# Side-chain changes in a minibinder against a DUF1829 protein

The target was a DUF1829 domain-containing protein from Bacillaceae.

Target sequence: MQIINELKNAYSNWINEQLQFRDLNGAIEITTPFLDRNNDRIQLYVIQDETGLKITDDGITLNELQMSGIDVFDSPRRIELLNFILNGYGVKSNKEELFVNATKSNFPQKKHSLIQAVMSVNDMFMTSRETVTGIFLEDVKEFLDSKDVRFTPNVSFSGKSGLVHHFDFVIPKFKDAPERVLKTFNNPSKEKTEAMLFAWADTKMTRDENSVLYAFLNDTDRKINDSILNALQEYSVKPVLWSEREKYAKELAA

Starting binder sequence: MSEAAQLTFLVIVPFKLSGEHMSQLYKHYIRHLKAAIQQYVNNPENDERDREILREVLRVVDEYQEGKISNKEGIRRLEELFERLLS

Predicted complex (target, then binder):
């Protein structure tokens, strides 16, 4: 009897100490003791609206997967797996955002469901990374192969921040040709572009000053938004439209 | 550019890419940058002038996260600190 109370109290005290709530003037930030695959504490946000509470990851889970080389929306199999996980926990998605609707009375259970979904998504996709391949990534790889480009696929670099950033291909420096780093975007968006711009700024600080980033953009079934192209150029990232890929064959093969 | 200047520049990036309300993704980046800056500041072999400027960078980020200053004011103060590191 005494040991049961001791264990209950130890766990309750630990949870209470580890959960941190912070008012952000329009949202409540919750830092949890639960860890993602990067050993970072899972942070959630609570937003009160006219219908109740919304608990959200603000898109961090899927965006971090994308930046680590796993774009869930590139493959029907990846989308099916995501939906399977989310449905199992009663979690909804909107683009990259994972969320639940809650009331004050069911907030603890709904928050826990979202945490479990976030952890499951991290585990499933990071563990299975090498077995889940994006179609556009394979198209770019085949193009490089067909042009006899010498590259290393699936490369990660530590940035100045200590964060590790994933890139799809790296072409080594050779003679007058600089190191060329490649990232592919099947469905480019403002959010994905901005995340990559930070990743490159961070990574570039640890690379040769002449290193260049190429952003391959799949324009097969869509026109790429000019704001994306302008942002890439402003940060000195070379945009490569898939329809115009042949223009770059020589400089990539060098 | 010195390491202190590099770290300060990298802090400015998420401030400029976000609007008035920084997303959780940019907050994640800021958290890691603060840790890197703290390690620099805690190393007594690093230049004391640069360490003191980086302490001020941490203060600007803290004040922003506490809601005490706006995104624009944060950028202004961070850019001033960055200029000092380049001089």
């Amino acid at each position: 009897m005494q040991i049961i109370n001791e264990l209950k109290n130890a766990y309750s005290n630990w949870i209470n100490e580890q959960l941190q709530f912070r008012d952000l003037n329009g949202a409540i930030e919750i830092t949890t003791p639960f860890l993602d695959r990067n050993n970072d504490r899972i942070q959630l946000y609570v937003i009160q609206d006219e219908t109740g509470l919304k608990i959200t990851d603000d898109g961090i889970t899927l965006n971090e997967l994308q930046m680590s080389g796993i774009d869930v929306f590139d493959s029907p199999r990846r989308i099916e797996l995501l939906n399977f996980i989310l449905n199992g926990y009663g979690v909804k998605s909107n683009k990259e955002e994972l969320f639940v609707n809650a009331t004050k009375s069911n907030f603890p259970q709904k928050k826990h469901s979202l945490i479990q979904a976030v952890m499951s998504v991290n585990d499933m996709f990071m563990t299975s990374r090498e077995t889940v391949t994006g179609i556009f990534l394979e198209d770019v790889k085949e193009f490089l192969d067909s042009k006899d480009v010498r590259f290393t696929p699936n490369v990660s670099f530590s940035g100045k921040s200590g964060l590790v950033h994933h890139f799809d291909f790296v072409i080594p420096k050779f003679k007058d040709a600089p190191e060329r780093v490649l990232k592919t975007f099947n469905n480019p968006s403002k959010e994905k572009t901005e995340a990559m711009l930070f990743a490159w700024a961070d990574t570039k600080m640890t690379r040769d000053e002449n290193s260049v980033l190429y952003a391959f953009l799949n324009d097969t079934d869509r026109k790429i938004n000019d704001s994306i192209l302008n942002a890439l150029q402003e940060y000195s990232v070379k945009p490569v439209l898939w329809s115009e890929r042949e223009k770059y064959a020589k400089e990539l093969a060098a | 550019m010195s390491e202190a200047a590099q770290l300060t520049f990298l802090v400015i990036v998420p401030f400029k890419l976000s609007g008035e309300h920084m997303s959780q993704l940019y907050k994640h980046y800021i958290r890691h940058l603060k840790a890197a800056i703290q390690q620099y500041v805690n190393n007594p072999e690093n230049d004391e002038r640069d360490r003191e400027i980086l302490r001020e960078v941490l203060r600007v980020v803290d004040e922003y996260q506490e809601g005490k200053i706006s995104n624009k004011e944060g950028i202004r103060r961070l850019e001033e600190l960055f200029e000092r590191l380049l001089s």

All structures and binding effects described here were predicted by computation, and none was measured experimentally.

## 1. H32N

With H32N, predicted affinity fell relative to the starting binder, which served as the reference. His32, in the binder's second helix, had hydrogen-bonded to target Asp40 and rested against target Leu163. Asparagine can also donate a hydrogen bond, but it is shorter and has no ring. The new design could not be placed reliably on the target, so the loss of those contacts was only an inference.

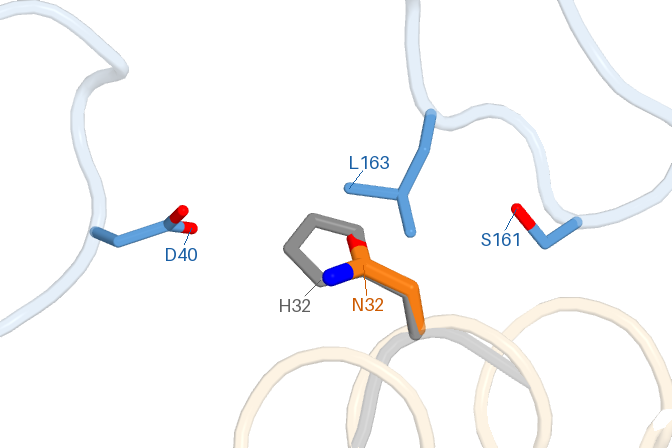
H32N laid onto the reference pose, with the old side chain gray, the new one orange, and target Asp40, Ser161 and Leu163 blue. Dashes in these pictures mark polar contacts in a single prediction; the text follows the consensus of the predictions, so the two can differ.

## 2. Y29L

The change Y29L, in the second helix, was expected to reduce affinity. Binder Tyr29 had lain against target Leu163 and Phe198. Leucine still reached Phe198 but exchanged Leu163 for target Met67, suggesting that a smaller hydrophobic group could not span the surface covered by the aromatic ring. Tyrosine was retained.

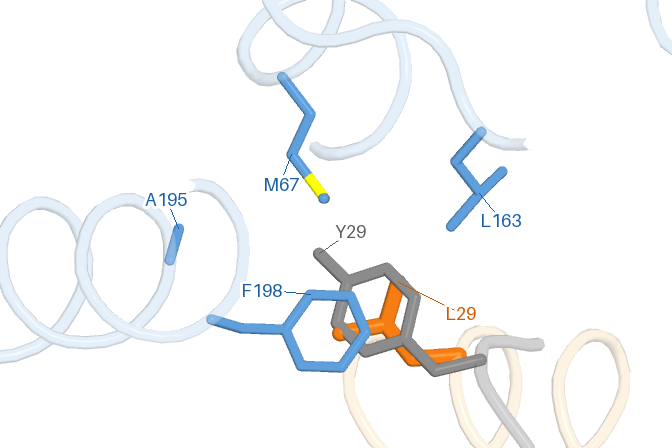
Y29L beside target Met67, Leu163, Ala195 and Phe198.

## 3. E66D

Predicted affinity was essentially unchanged by E66D, and the reference stood. Neither glutamate nor the shorter aspartate made a persistent target contact from this position in the third helix, which probably explained the indifference.

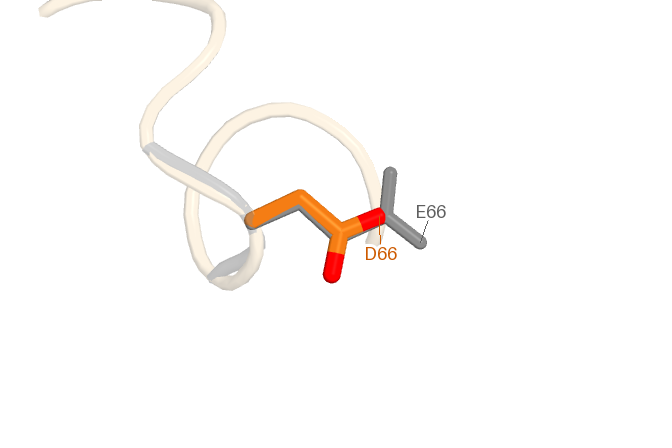
E66D with the old binder laid onto the new pose and no target residue near enough to draw.

## 4. L33M

L33M lowered predicted affinity and was set aside. From the second helix, binder Leu33 had contacted target Ser161 and Phe198. Methionine is similarly hydrophobic but unbranched and more flexible, so it may have filled this space less snugly. Its own contacts were uncertain.

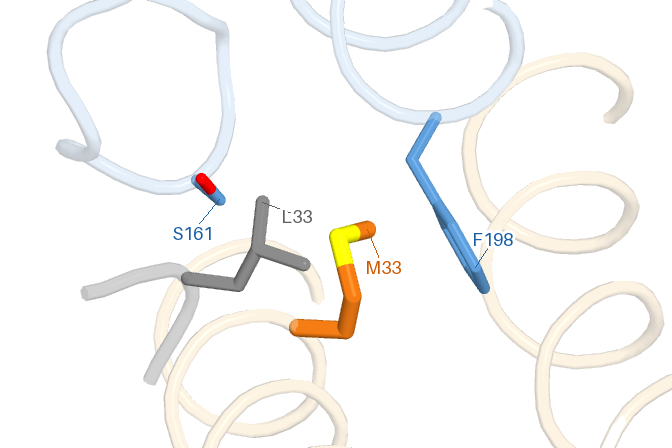
L33M beside target Ser161 and Phe198.

## 5. L10M

In the first helix, L10M caused a large fall in predicted affinity. Binder Leu10 had nestled among target Lys160, Ala201, Asp202 and Met205, where even the charged residues offer carbon atoms for packing. The methionine design gave no dependable bound structure, but the size of the loss suggested a site sensitive to shape. Leucine stayed.

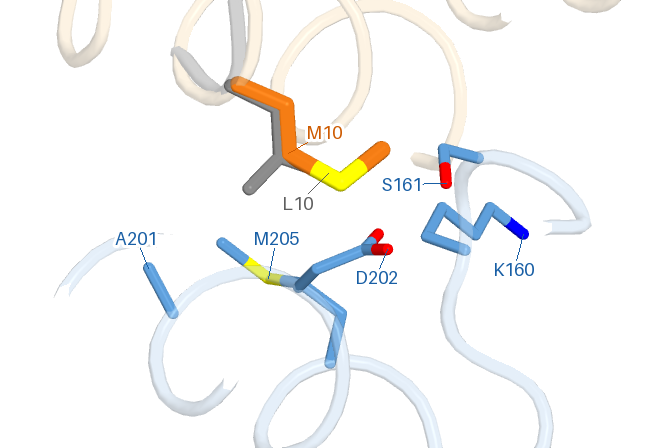
L10M laid onto the reference pose among target Lys160, Ser161, Ala201, Asp202 and Met205.

## 6. L33W

Predicted affinity fell sharply with L33W, and the change was discarded. The binding arrangement was unresolved, but tryptophan's double ring was probably too bulky for the space leucine had occupied beside target Ser161 and Phe198. Together with L33M, this pointed to a preference for a compact, branched side chain.

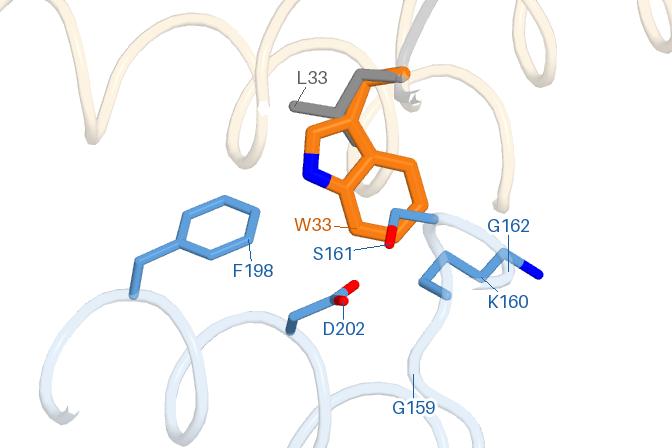
L33W laid onto the reference pose near target residues including Ser161, Phe198 and Asp202.

## 7. E66Q

E66Q was expected to leave affinity about the same and was not adopted. Glutamine removed a negative charge from the third helix and, like glutamate, formed no lasting contact with the target. Neither shortening nor neutralizing this side chain appeared to matter.

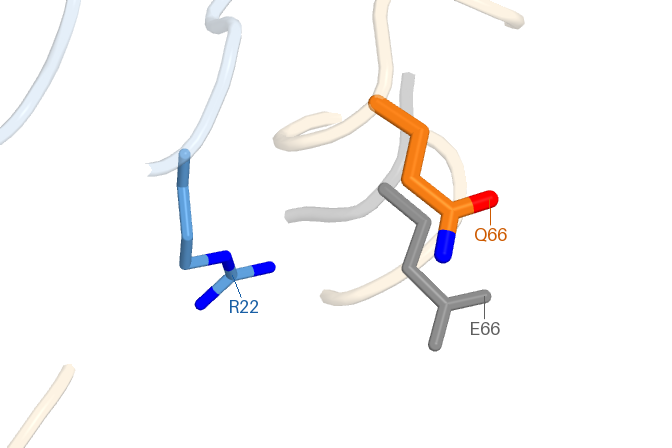
E66Q with target Arg22.

## 8. H32E

The H32E design suffered a steep drop in predicted affinity. Where binder His32 had hydrogen-bonded to target Asp40, glutamate would bring two negative charges together and offer less surface to target Leu163. Repulsion was plausible, although no reliable structure supported it. The reference kept histidine.

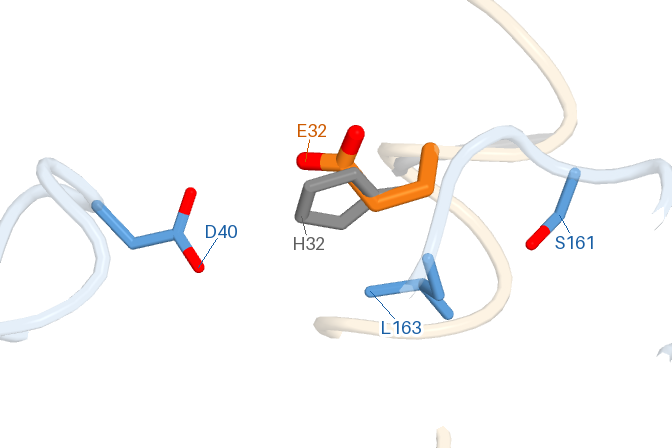
H32E laid onto the reference pose beside target Asp40, Ser161 and Leu163.

## 9. E3Q

Near the start of the first helix, E3Q reduced predicted affinity and was rejected. Binder Glu3 had lain alongside target Lys160 and formed a salt bridge with it. Glutamine is nearly the same size but neutral, making the lost charge the likeliest cause, though this design's placement was uncertain.

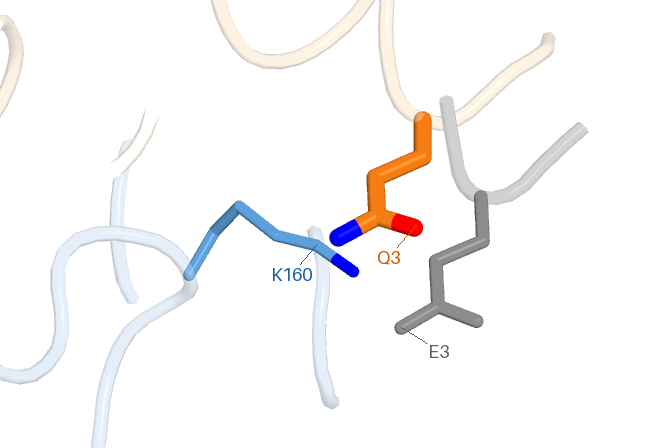
E3Q beside target Lys160.

## 10. H32M

H32M was expected to reduce affinity greatly, so histidine again remained. Methionine might cover target Leu163, but it cannot replace the hydrogen bond to target Asp40. This design also lacked a trustworthy bound structure. Taken together, the asparagine, glutamate and methionine results suggested that the site favored hydrogen bonding and a ring surface in one side chain.

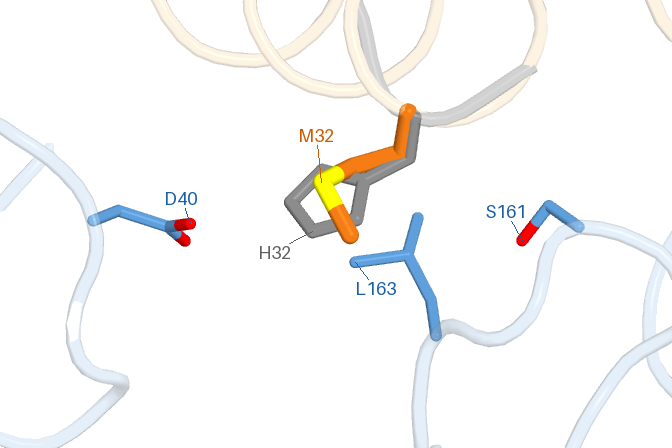
H32M laid onto the reference pose beside target Asp40, Ser161 and Leu163.

## 11. L17Y

A large fall in predicted affinity followed L17Y, leaving the reference unchanged. Binder Leu17, in the first helix, had fitted against target Glu194, Leu197 and Tyr235. A longer, rigid tyrosine may have crowded these neighbors, but its position could not be established.

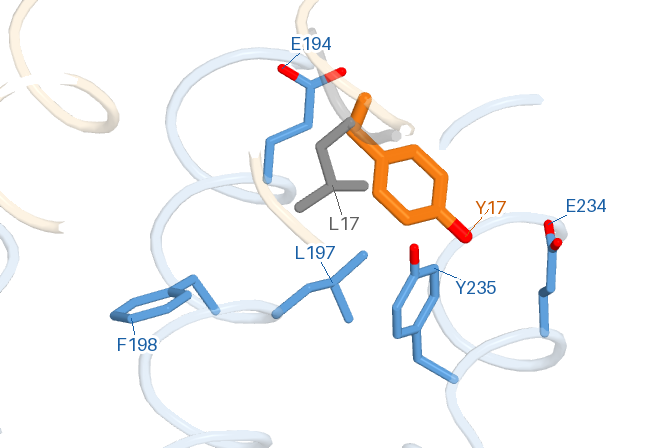
L17Y laid onto the reference pose among target Glu194, Leu197, Phe198, Glu234 and Tyr235.

## 12. E3D

Predicted affinity rose with E3D, and this design became the reference. Binder Asp3 preserved both the packing and the salt bridge that glutamate had made with target Lys160. Unlike E3Q, the change kept the negative charge, but the contacts did not explain why the shorter side chain did better.

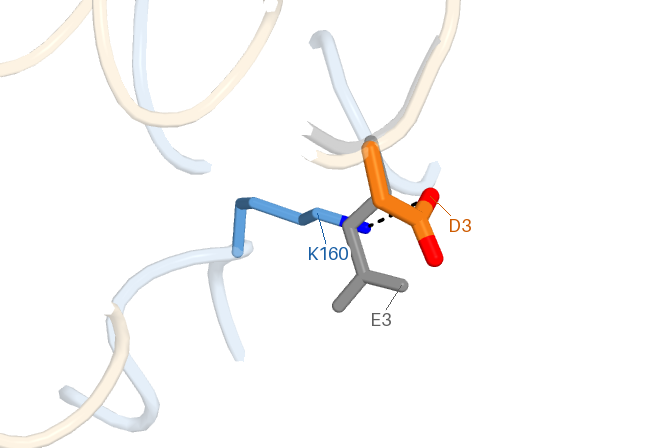
E3D beside target Lys160.

## 13. L7Q

Added to the new reference, L7Q sharply lowered predicted affinity and was dropped. Binder Leu7, in the first helix, had leaned on target Lys160, whereas glutamine only grazed it. Binder Asp3 also lost its packing against that lysine. Leucine probably supported the hydrocarbon stem of Lys160 in a way that a polar amide could not.

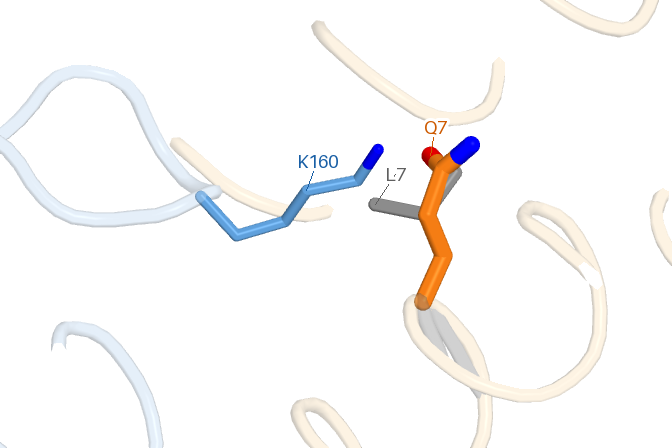
L7Q beside target Lys160, with the old binder laid onto the new pose.

## 14. Y29R

Y29R was expected to reduce affinity substantially and was not kept. Arginine maintained contact with target Phe198 and gained a salt bridge to target Glu64, but lost tyrosine's contact with target Leu163. Elsewhere, the hydrogen bond from binder Tyr26 moved to the backbone of target Glu194, and binder Arg31 gained packing against target Gln43.

Both replacements of Tyr29 had given up Leu163, suggesting that aromatic coverage of this hydrophobic patch was worth more than an added charge pair.

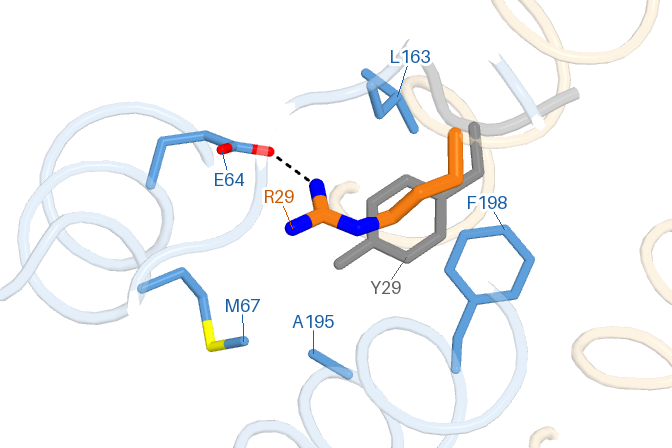
Y29R among target Glu64, Met67, Leu163, Ala195 and Phe198.

## 15. P14V

With P14V, predicted affinity rose, and the design carrying Asp3 and Val14 became the reference. Valine touched target Phe198, as proline had, but the binder shifted so that its Leu10 and Leu17 also reached that ring. Binder Gln24 traded contact with target Tyr45 for target Glu97, and binder Arg31 lost its hydrogen bond to target Gln43.

Proline lacks the backbone hydrogen needed for regular helical bonding. Replacing it may have let the first helix settle more closely against Phe198.

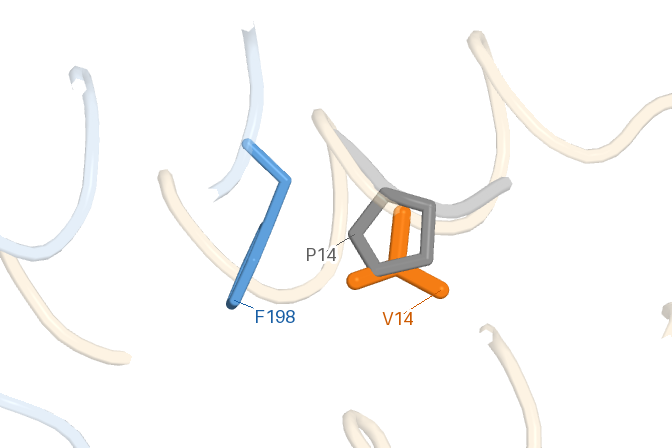
P14V beside target Phe198, with the old binder laid onto the new pose.

## 16. D3E

The reversal D3E made little difference to predicted affinity, so Asp3 stayed. Glutamate retained the packing and salt bridge with target Lys160, although binder Gln6 lost its hydrogen bond to that lysine. Aspartate's earlier advantage was not evident with Val14 present, suggesting that the preferred length depended on context.

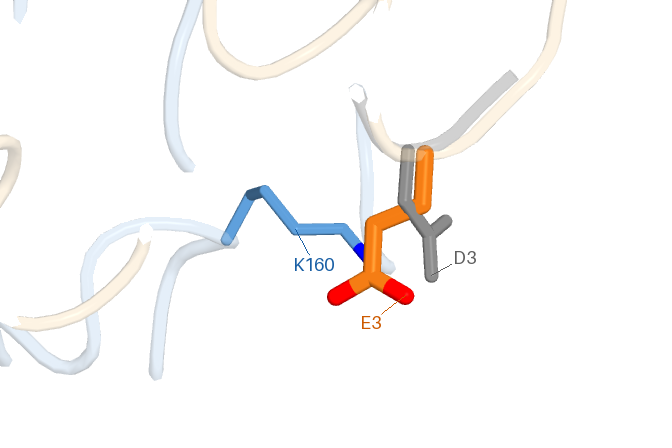
D3E beside target Lys160.

## The resulting binder

The best design combined E3D and P14V, and its predicted affinity was far above that of the starting binder.

Final binder sequence: MSDAAQLTFLVIVVFKLSGEHMSQLYKHYIRHLKAAIQQYVNNPENDERDREILREVLRVVDEYQEGKISNKEGIRRLEELFERLLS

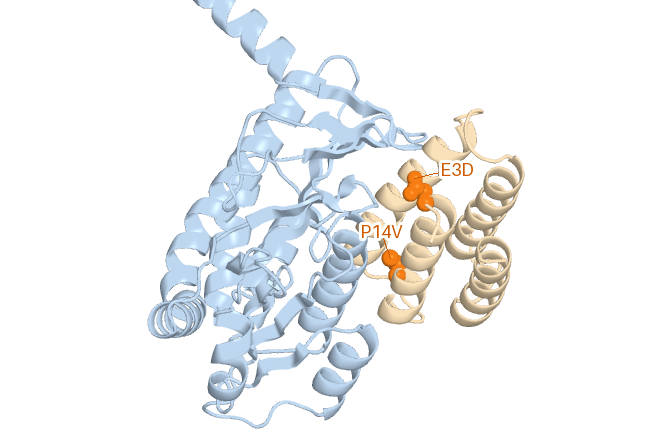
The final complex, with the target pale blue, the binder pale orange, and the side chains changed by E3D and P14V as orange spheres.

## What this target wants from a binder

The predictions favored an interface built from the binder's first two helices. Around target Lys160, they preferred an acidic residue at binder position 3 and leucines at positions 7 and 10. Around target Phe198, they favored binder Leu10, Leu17, Leu33 and aromatic Tyr29, with valine rather than proline at position 14.

Histidine was preferred at binder position 32, although its replacements were all tested in the starting design. In the confidently modelled final complex, it still touched target Leu163 but hydrogen-bonded to target Tyr45 instead of Asp40. Binder Gln24, His28 and Arg31 made polar contacts with target Asp58, but were never varied. Binder position 66 tolerated both changes tried.

The predictions disfavored neutralizing binder position 3, making position 7 polar, removing the rings at positions 29 and 32, and replacing closely fitted leucines with flexible methionine or bulky aromatics.